Shaping a minibinder against a DUF2147 protein from Echinicola

An arginine on one of the target's strands stands out at this site, a long, positively charged side chain among largely nonpolar neighbors. The target is a DUF2147 domain-containing protein from Echinicola, possibly a single domain of it, and the binder is a helical protein of 63 residues. All structures here are modeled, so every effect on binding is a prediction rather than a measurement.

Target sequence: MTKVKLLLFSINMFFIWPIMAQDGEEILGEWVTSDGTAKLEIEKEKDSFFARVVWLANPNENGAPKLDHQNADRSLRQRPILGLKIIKSLQYKDGKWVDGELYDPESGETYSCQLKLDDKGVLEVRGYLGMPVFGRSVFWNRAK

Starting binder: MFFSMREMLKEILEELKKKPNSSSSYLIREIEKYLKEGNPSITIKAIRKALKEYYLEEKKKKQ

Computed backbone of the complex, before any changes:
């Protein structure tokens, strides 16, 4: 039943962390991919979490915005990558964000997804097929 | 945050081979077939389906 008290670096410049802080809300905000090429905004809607592309290091291709060209659905290929919801439907359970969907516009592939936040504040984003063991992880850092 | 399906399948194959059993041998063969053939479009849907079926069987064993 332990609440998320792991914002130890926040240093309590304020009074005690409010009890009404929602479970799993520590991942909200802006994150940058480990290679520095994209920033994602994690937001919550009702009881689920999603991530949206809010910045790209290279947002244009041939003088126009990069588009979702690899999408299997032809009708979606003309939408910009900037602004896309690439992770959705995450549910916070037992210290993890699980049961999500991850869309990778670079490959056009969709994966199951779960996130974990380590004690150093690094966000592990795991995309997988079928079971979490059948997957790969990338790591995001909180944007400064 | 970008993935390669071939790279992911190579990693999955390595995991399955570490502790093979009768329920994983079919899946191992299908992934190896996908990685060796020059027409990968024919098998990726089958591999996704096989991974889901493998997962459901493993889940059922825990019940």
């Amino acid at each position: 039943m332990t609440k998320v008290k792991l914002l130890l670096f926040s240093i309590n410049m304020f009074f005690i962390w409010p009890i009404m802080a929602q479970d799993g809300e520590e991942i909200l905000g802006e994150w940058v991919t480990s290679d520095g090429t994209a920033k994602l905004e994690i937001e919550k809607e009702k009881d689920s979490f999603f991530a949206r592309v809010v910045w790209l290091a290279n947002p244009n291709e041939n003088g126009a915005p990069k588009l979702d060209h690899q999408n299997a659905d032809r009708s979606l290929r003309q939408r910009p990558i900037l602004g896309l919801k690439i992770i959705k439907s995450l549910q916070y359970k037992d210290g993890k964000w699980v049961d999500g969907e991850l869309y990778d516009p670079e490959s056009g592939e969709t994966y199951s997804c779960q996130l974990k936040l380590d004690d150093k504040g690094v966000l592990e984003v795991r995309g997988y097929l079928g079971m979490p063991v059948f997957g790969r992880s990338v790591f995001w850092n909180r944007a400064k | 945050m970008f993935f390669s399906m071939r790279e992911m399948l190579k990693e999955i194959l390595e995991e399955l081979k570490k502790k093979p059993n009768s329920s994983s041998s079919y899946l191992i063969r299908e992934i190896e077939k996908y990685l060796k053939e020059g027409n990968p479009s024919i098998t990726i849907k089958a591999i996704r389906k096989a991974l889901k079926e493998y997962y459901l069987e493993e889940k059922k064993k825990k019940q």

The arginine is the target's Arg136. The binder meets the site with its N-terminal loop and its first and third helices. Each design is compared with the parent, the best design up to that point.

The first design combines Phe2→Ile and Leu9→Ser. Phe2, in the binder's loop, rests against the target's Asp104, Pro105 and Glu106, while Leu9, in helix 1, has no lasting contact. If these edits are made, binding is likely to be comparable, and the parent stays. Ile2 retains only Glu106, which suggests that the ring contributes little in this pose.

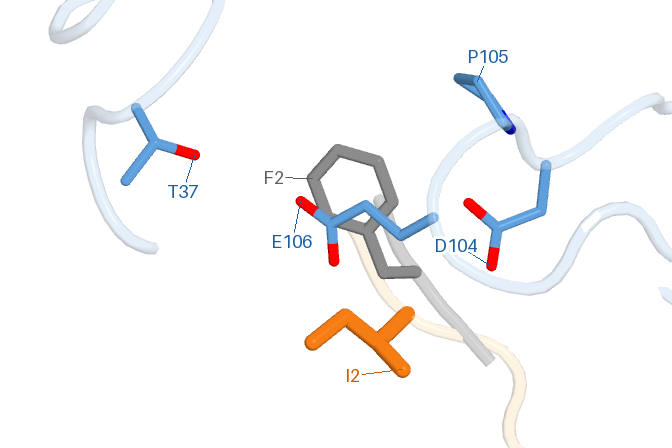
Phe2→Ile near Asp104, Pro105 and Glu106, with the old side chain gray, the new one orange and the target's residues blue. Dashes in these pictures mark polar contacts in a single prediction; a bond that most other predictions lack is treated as absent in the text.

Next come Phe3→Gln and Met8→Phe. The loop residue Phe3 lies against the target's Leu102, Tyr111, Gly127, Arg136 and Val138, and Met8, in helix 1, spans Tyr111, Gly127, Leu129, Gly135 and Arg136. Against the target, the pair makes for a worse predicted binder and is dropped. No reliable pose emerges. A polar amide on a greasy surface or a rigid ring in place of a flexible chain could be responsible.

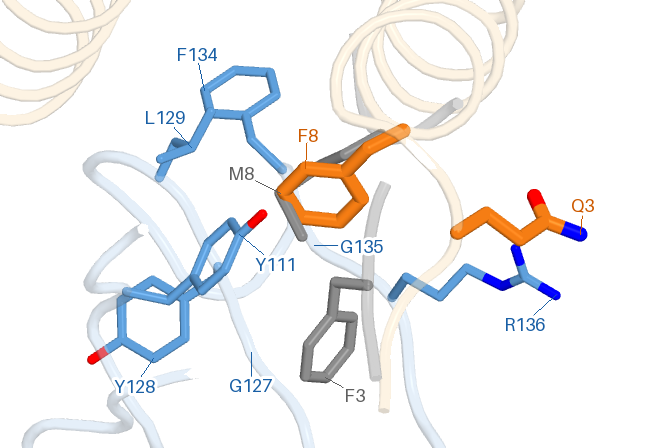
Met8→Phe and Phe3→Gln, with the target's Tyr111, Gly127, Leu129 and Arg136.

Another design pairs Phe3→Leu with Ile12→Leu, where Ile12 of helix 1 touches the target's Leu129 and Phe134. As for these edits, the binder is expected to end up binding about as well as before, so neither is kept. Leu3 preserves most of the ring's packing but loses Val138 and a backbone hydrogen bond to Asp104, and Leu12 holds only Phe134. Position 3 apparently need not be aromatic.

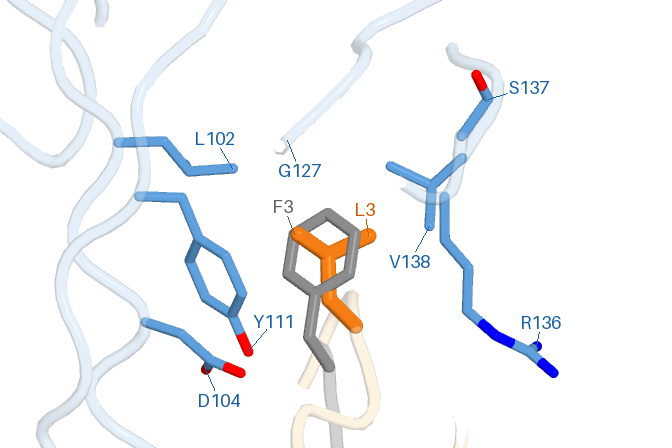
Phe3→Leu among the target's Leu102, Tyr111, Arg136 and Val138.

Phe3→Met alters the same position, together with Ile44→Met in helix 3, where isoleucine has no stable contact. If both are made, binding is likely to be better, and this design becomes the parent. Met3 covers the same target residues as the ring, while Met44 reaches Leu129, as do the binder's Met5 and Leu9. Flexible nonpolar chains may fit this surface more closely, though neither edit can be credited separately.

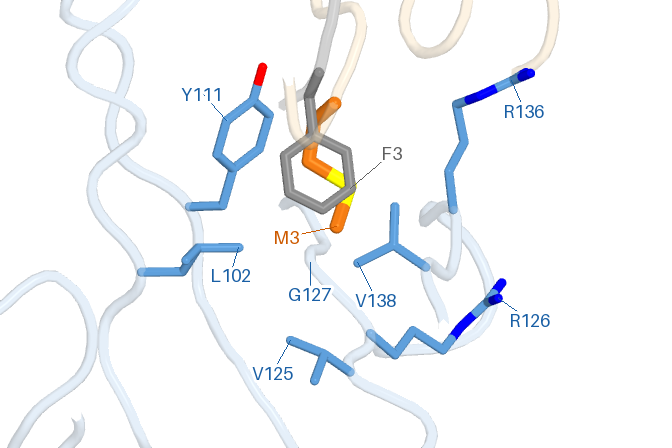
Phe3→Met beside the target's Leu102, Tyr111, Gly127, Arg136 and Val138.

Met8→Leu changes a residue now touching the target's Tyr111, Leu129, Gly135 and Arg136. Against the target, it makes for a worse binder in the prediction and is set aside. Leucine touches the same residues, so the contacts do not explain the loss. Its branched shape may fit less well.

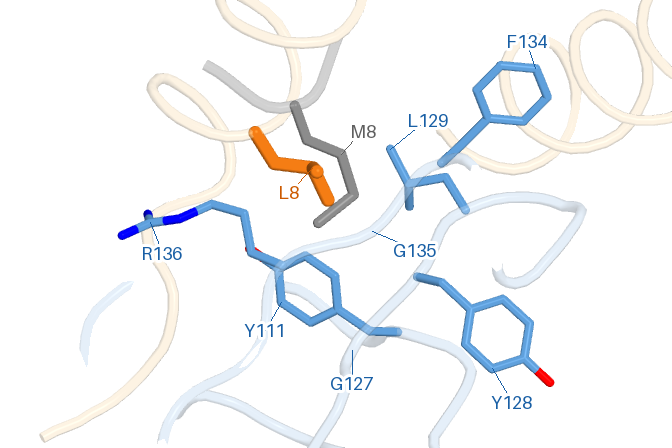
Met8→Leu with the target's Tyr111, Leu129, Gly135 and Arg136.

Met1→Gly is combined with Arg48→Tyr. Met1 only grazes the target's Thr37 and Glu106, whereas Arg48, in helix 3, hydrogen-bonds to the backbone of Thr110 and leans on Leu129. As for this pair, the binder ends up with worse predicted binding, and the parent stands. The pose is uncertain, and either edit could be the cause.

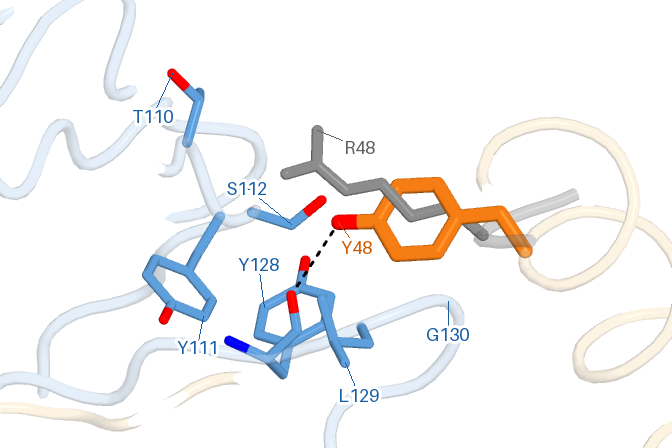
Arg48→Tyr near the target's Thr110, Tyr111 and Leu129.

The next edits are Met3→His and Glu11→Leu. Met3 occupies the patch around the target's Leu102 and Val138, and Glu11, in helix 1, forms a salt bridge with Arg136. If they are made, binding is likely to be far poorer, so both are discarded. There is no dependable pose. Leucine cannot pair with arginine's charge, and histidine brings polarity to a nonpolar patch, so both may contribute.

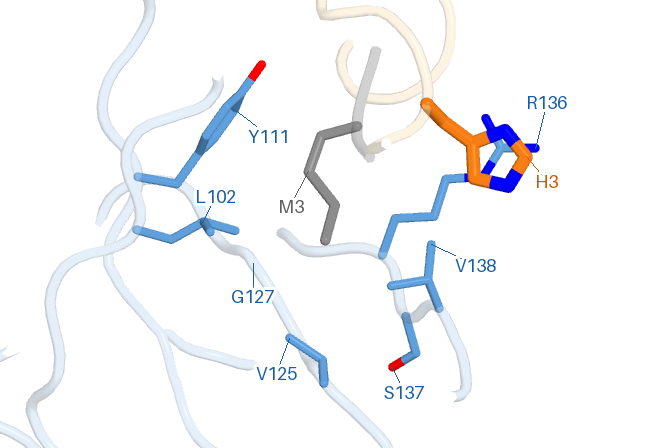
Met3→His among the target's Leu102, Tyr111, Arg136 and Val138.

Arg48→Tyr is then made alone, replacing the side chain that reaches the target's Thr110 and Leu129. Against the target, it makes for a far worse predicted binder and is not retained. Again the model finds no convincing pose. Tyrosine suffices to do harm, perhaps through its rigid bulk or through loss of the arginine's contacts.

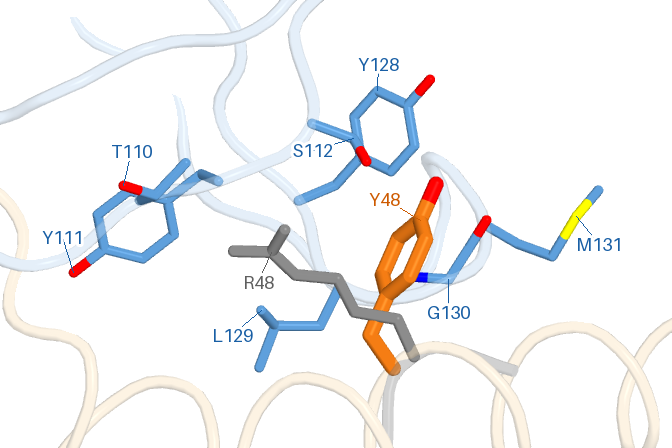
Arg48→Tyr, with the variant laid onto the earlier design's pose, near the target's Thr110, Leu129 and Gly130.

Lys52→Leu replaces a helix 3 residue lying against the target's Gly130 and Met131. As for this edit, the binder is computed to bind about as well as before, leaving the parent in place. Leu52 makes no persistent contact, so the lysine's packing seems dispensable.

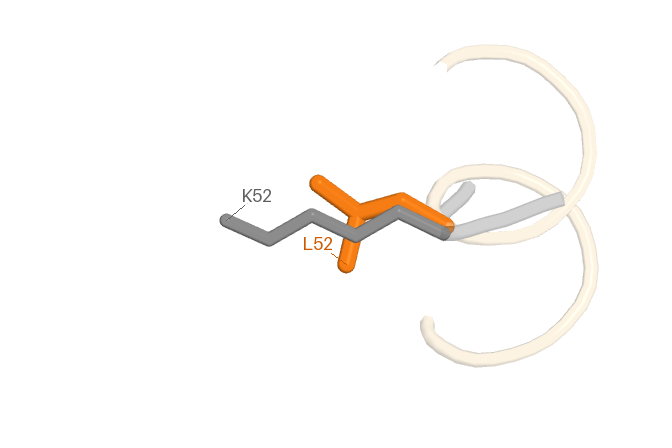
Lys52→Leu, with the old binder laid onto the new pose and no target residue close enough to be drawn.

Met5→Lys falls in helix 1, where methionine touches the target's Glu109, Tyr111 and Leu129 and makes a backbone hydrogen bond to Tyr111. If this edit is made, binding is likely to be far better, and it is carried forward. Lys5 rests on Ser107 and Glu109 and forms a salt bridge with the latter. Answering that negative charge probably outweighs the lost nonpolar packing.

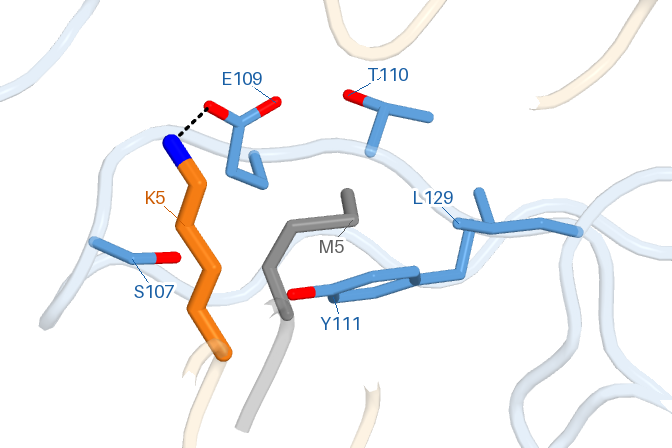
Met5→Lys beside the target's Ser107, Glu109 and Tyr111.

Met1→Ser changes the N-terminal residue, which now merely brushes the target's Thr33, Thr37, Ala38, Val138 and Trp140. Against the target, it makes for a better predicted binder and enters the parent. Ser1 hydrogen-bonds to Asp104 and makes a backbone hydrogen bond with Glu106. The binder's Phe2 also gains contact with Ala38 and a backbone hydrogen bond to Asp104. A small polar residue seems to help the loop settle along this acidic stretch.

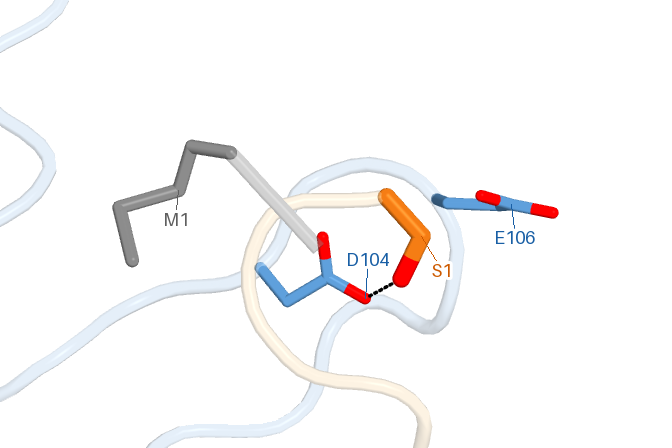
Met1→Ser near the target's Asp104 and Glu106, with the old binder laid onto the new pose.

Phe2→Ala removes a ring that by now sits among the target's Thr33, Ala38, Leu40, Val53, Ile86 and Pro105. As for this edit, the binder is expected to end up binding far worse, and Phe2 stays. Ala2 makes only a backbone hydrogen bond to Arg136. A methyl group presumably cannot fill this nonpolar pocket. Isoleucine was tolerated earlier, but it is larger than alanine, and the ring then lay outside the pocket.

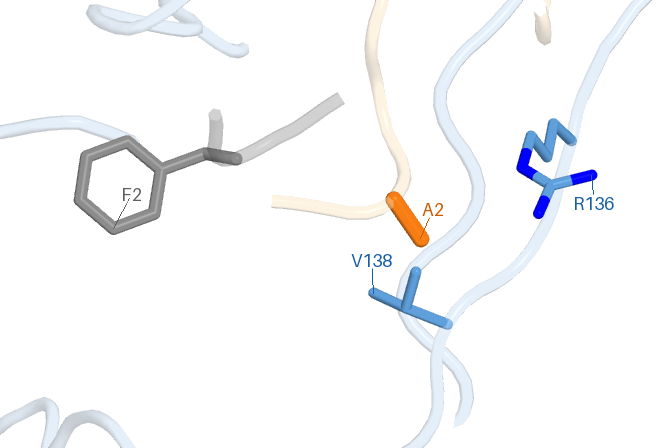
Phe2→Ala near the target's Arg136 and Val138, with the old binder laid onto the new pose.

Glu11→Asp and Glu15→Ile both lie in helix 1. Glu11 packs and pairs with the target's Arg136, and Glu15 touches Val133 and Phe134. If they are made, binding is likely to be comparable, so the parent is unchanged. Asp11 keeps the salt bridge and Ile15 has the same neighbors as glutamate, suggesting that the shorter acid suffices and that extra hydrophobicity at position 15 adds little.

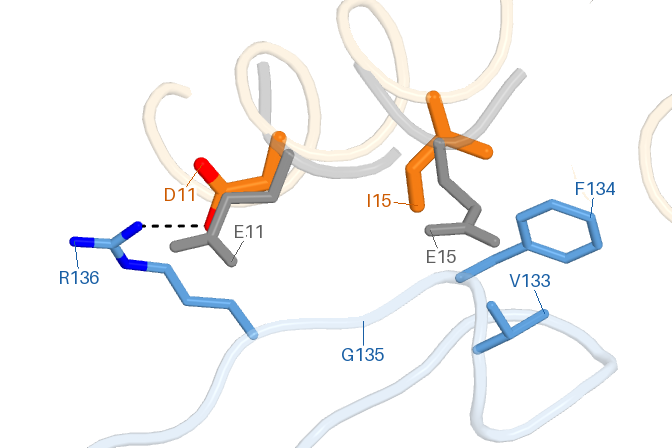
Glu15→Ile and Glu11→Asp with the target's Val133, Phe134 and Arg136.

Met3→Phe restores the starting residue where methionine touches the target's Leu102, Tyr111, Arg136 and Val138. Against the target, it makes for a far worse binder in the model and is rejected. The ring reaches Val125, Arg126, Gly127 and Ser137 but leaves Tyr111. Meanwhile the binder's Ser1 loses its backbone bond to Glu106, and Phe2 loses Ala38 and Val53. A ring that the starting loop accommodated appears to dislodge its neighbors in the present one.

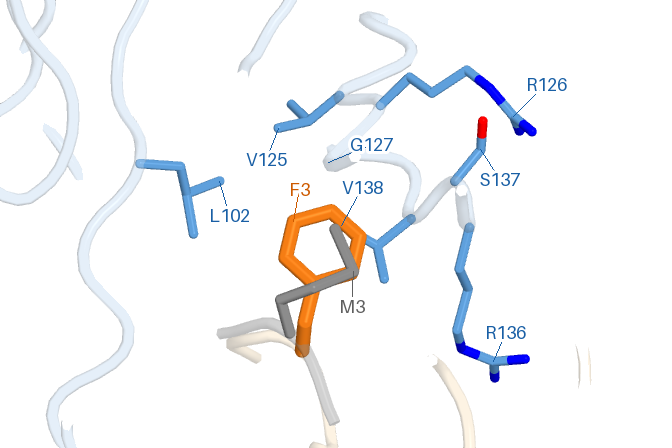
Met3→Phe among the target's Leu102, Val125, Gly127, Arg136 and Val138.

Met8→Tyr is paired with Lys52→Ala. Met8 lies over the target's Tyr111, Gly127, Tyr128, Gly135 and Arg136, and Lys52 touches Gly130. As for these edits, the binder ends up with far worse predicted binding, and neither is adopted. Tyr8 hydrogen-bonds to the backbones of Leu129 and Phe134 but leaves Gly127 and Tyr128, while Ala52 loses contact. Since leucine was tolerated at position 52, a poorly fitting ring at position 8 is the likelier cause, though it is not isolated.

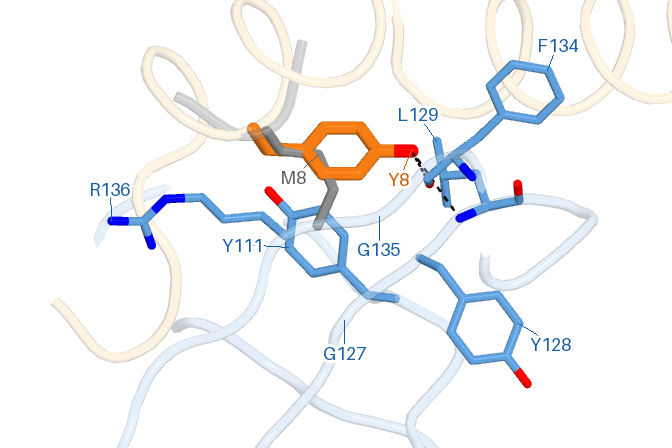
Met8→Tyr with the target's Tyr111, Gly127, Leu129, Phe134 and Arg136.

Glu11→Asp returns alongside Arg48→Gly. Glu11 pairs with the target's Arg136, and Arg48 still contacts Thr110 and Leu129. If both are made, binding is likely to be better, and both are kept. Asp11 preserves the salt bridge, Gly48 scarcely reaches Leu129 and Gly130, and the binder's Lys52 gains Met131. Arg48's contacts thus seem unnecessary, pointing to bulk as tyrosine's problem. Glycine may relieve crowding, but the gain belongs to the pair.

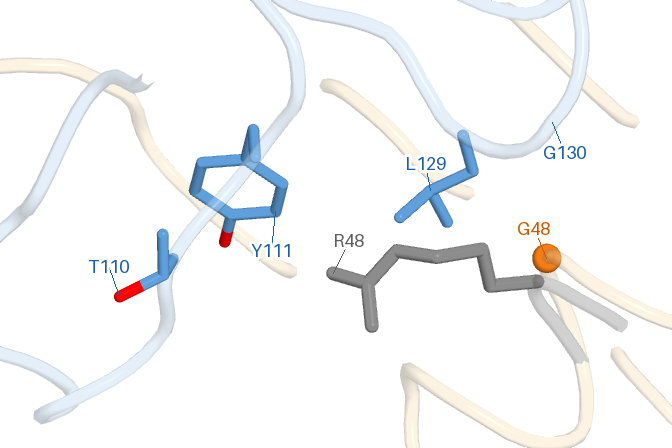
Arg48→Gly near the target's Thr110, Tyr111, Leu129 and Gly130.

This design is the best overall, carrying Met1→Ser, Phe3→Met, Met5→Lys, Glu11→Asp, Ile44→Met and Arg48→Gly. It is predicted to bind far better than the starting binder, with a confidently modeled interface.

Final binder: SFMSKREMLKDILEELKKKPNSSSSYLIREIEKYLKEGNPSITMKAIGKALKEYYLEEKKKKQ

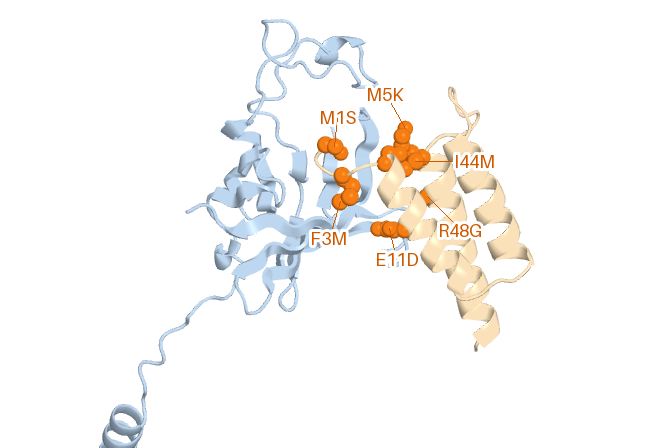
The final complex, with the target pale blue, the binder pale orange and the side chains that differ from the start as orange spheres.

The predictions favor a binder that fills the target's nonpolar patches and answers its charges. The loop does best with serine at position 1 beside Glu106, phenylalanine at 2 in the pocket of Leu40, Val53 and Ile86, and methionine at 3 against Leu102 and Val138. Helix 1 needs lysine at 5 for Glu109 and unbranched methionine at 8 between Tyr111 and Arg136, with an acid favored at 11 for that arginine. The binder's Ile12, Leu16, Met44, Leu51, Tyr54 and Tyr55 supply packing around the target's Leu129 and Phe134, and position 48 can be as small as glycine. The changes to avoid are alanine at 2, tyrosine at 48, leucine at 8 and phenylalanine at 3 once the loop has settled. Rings at 8, polar residues at 3 and loss of the acid at 11 also look unfavorable, although they appear only in paired edits.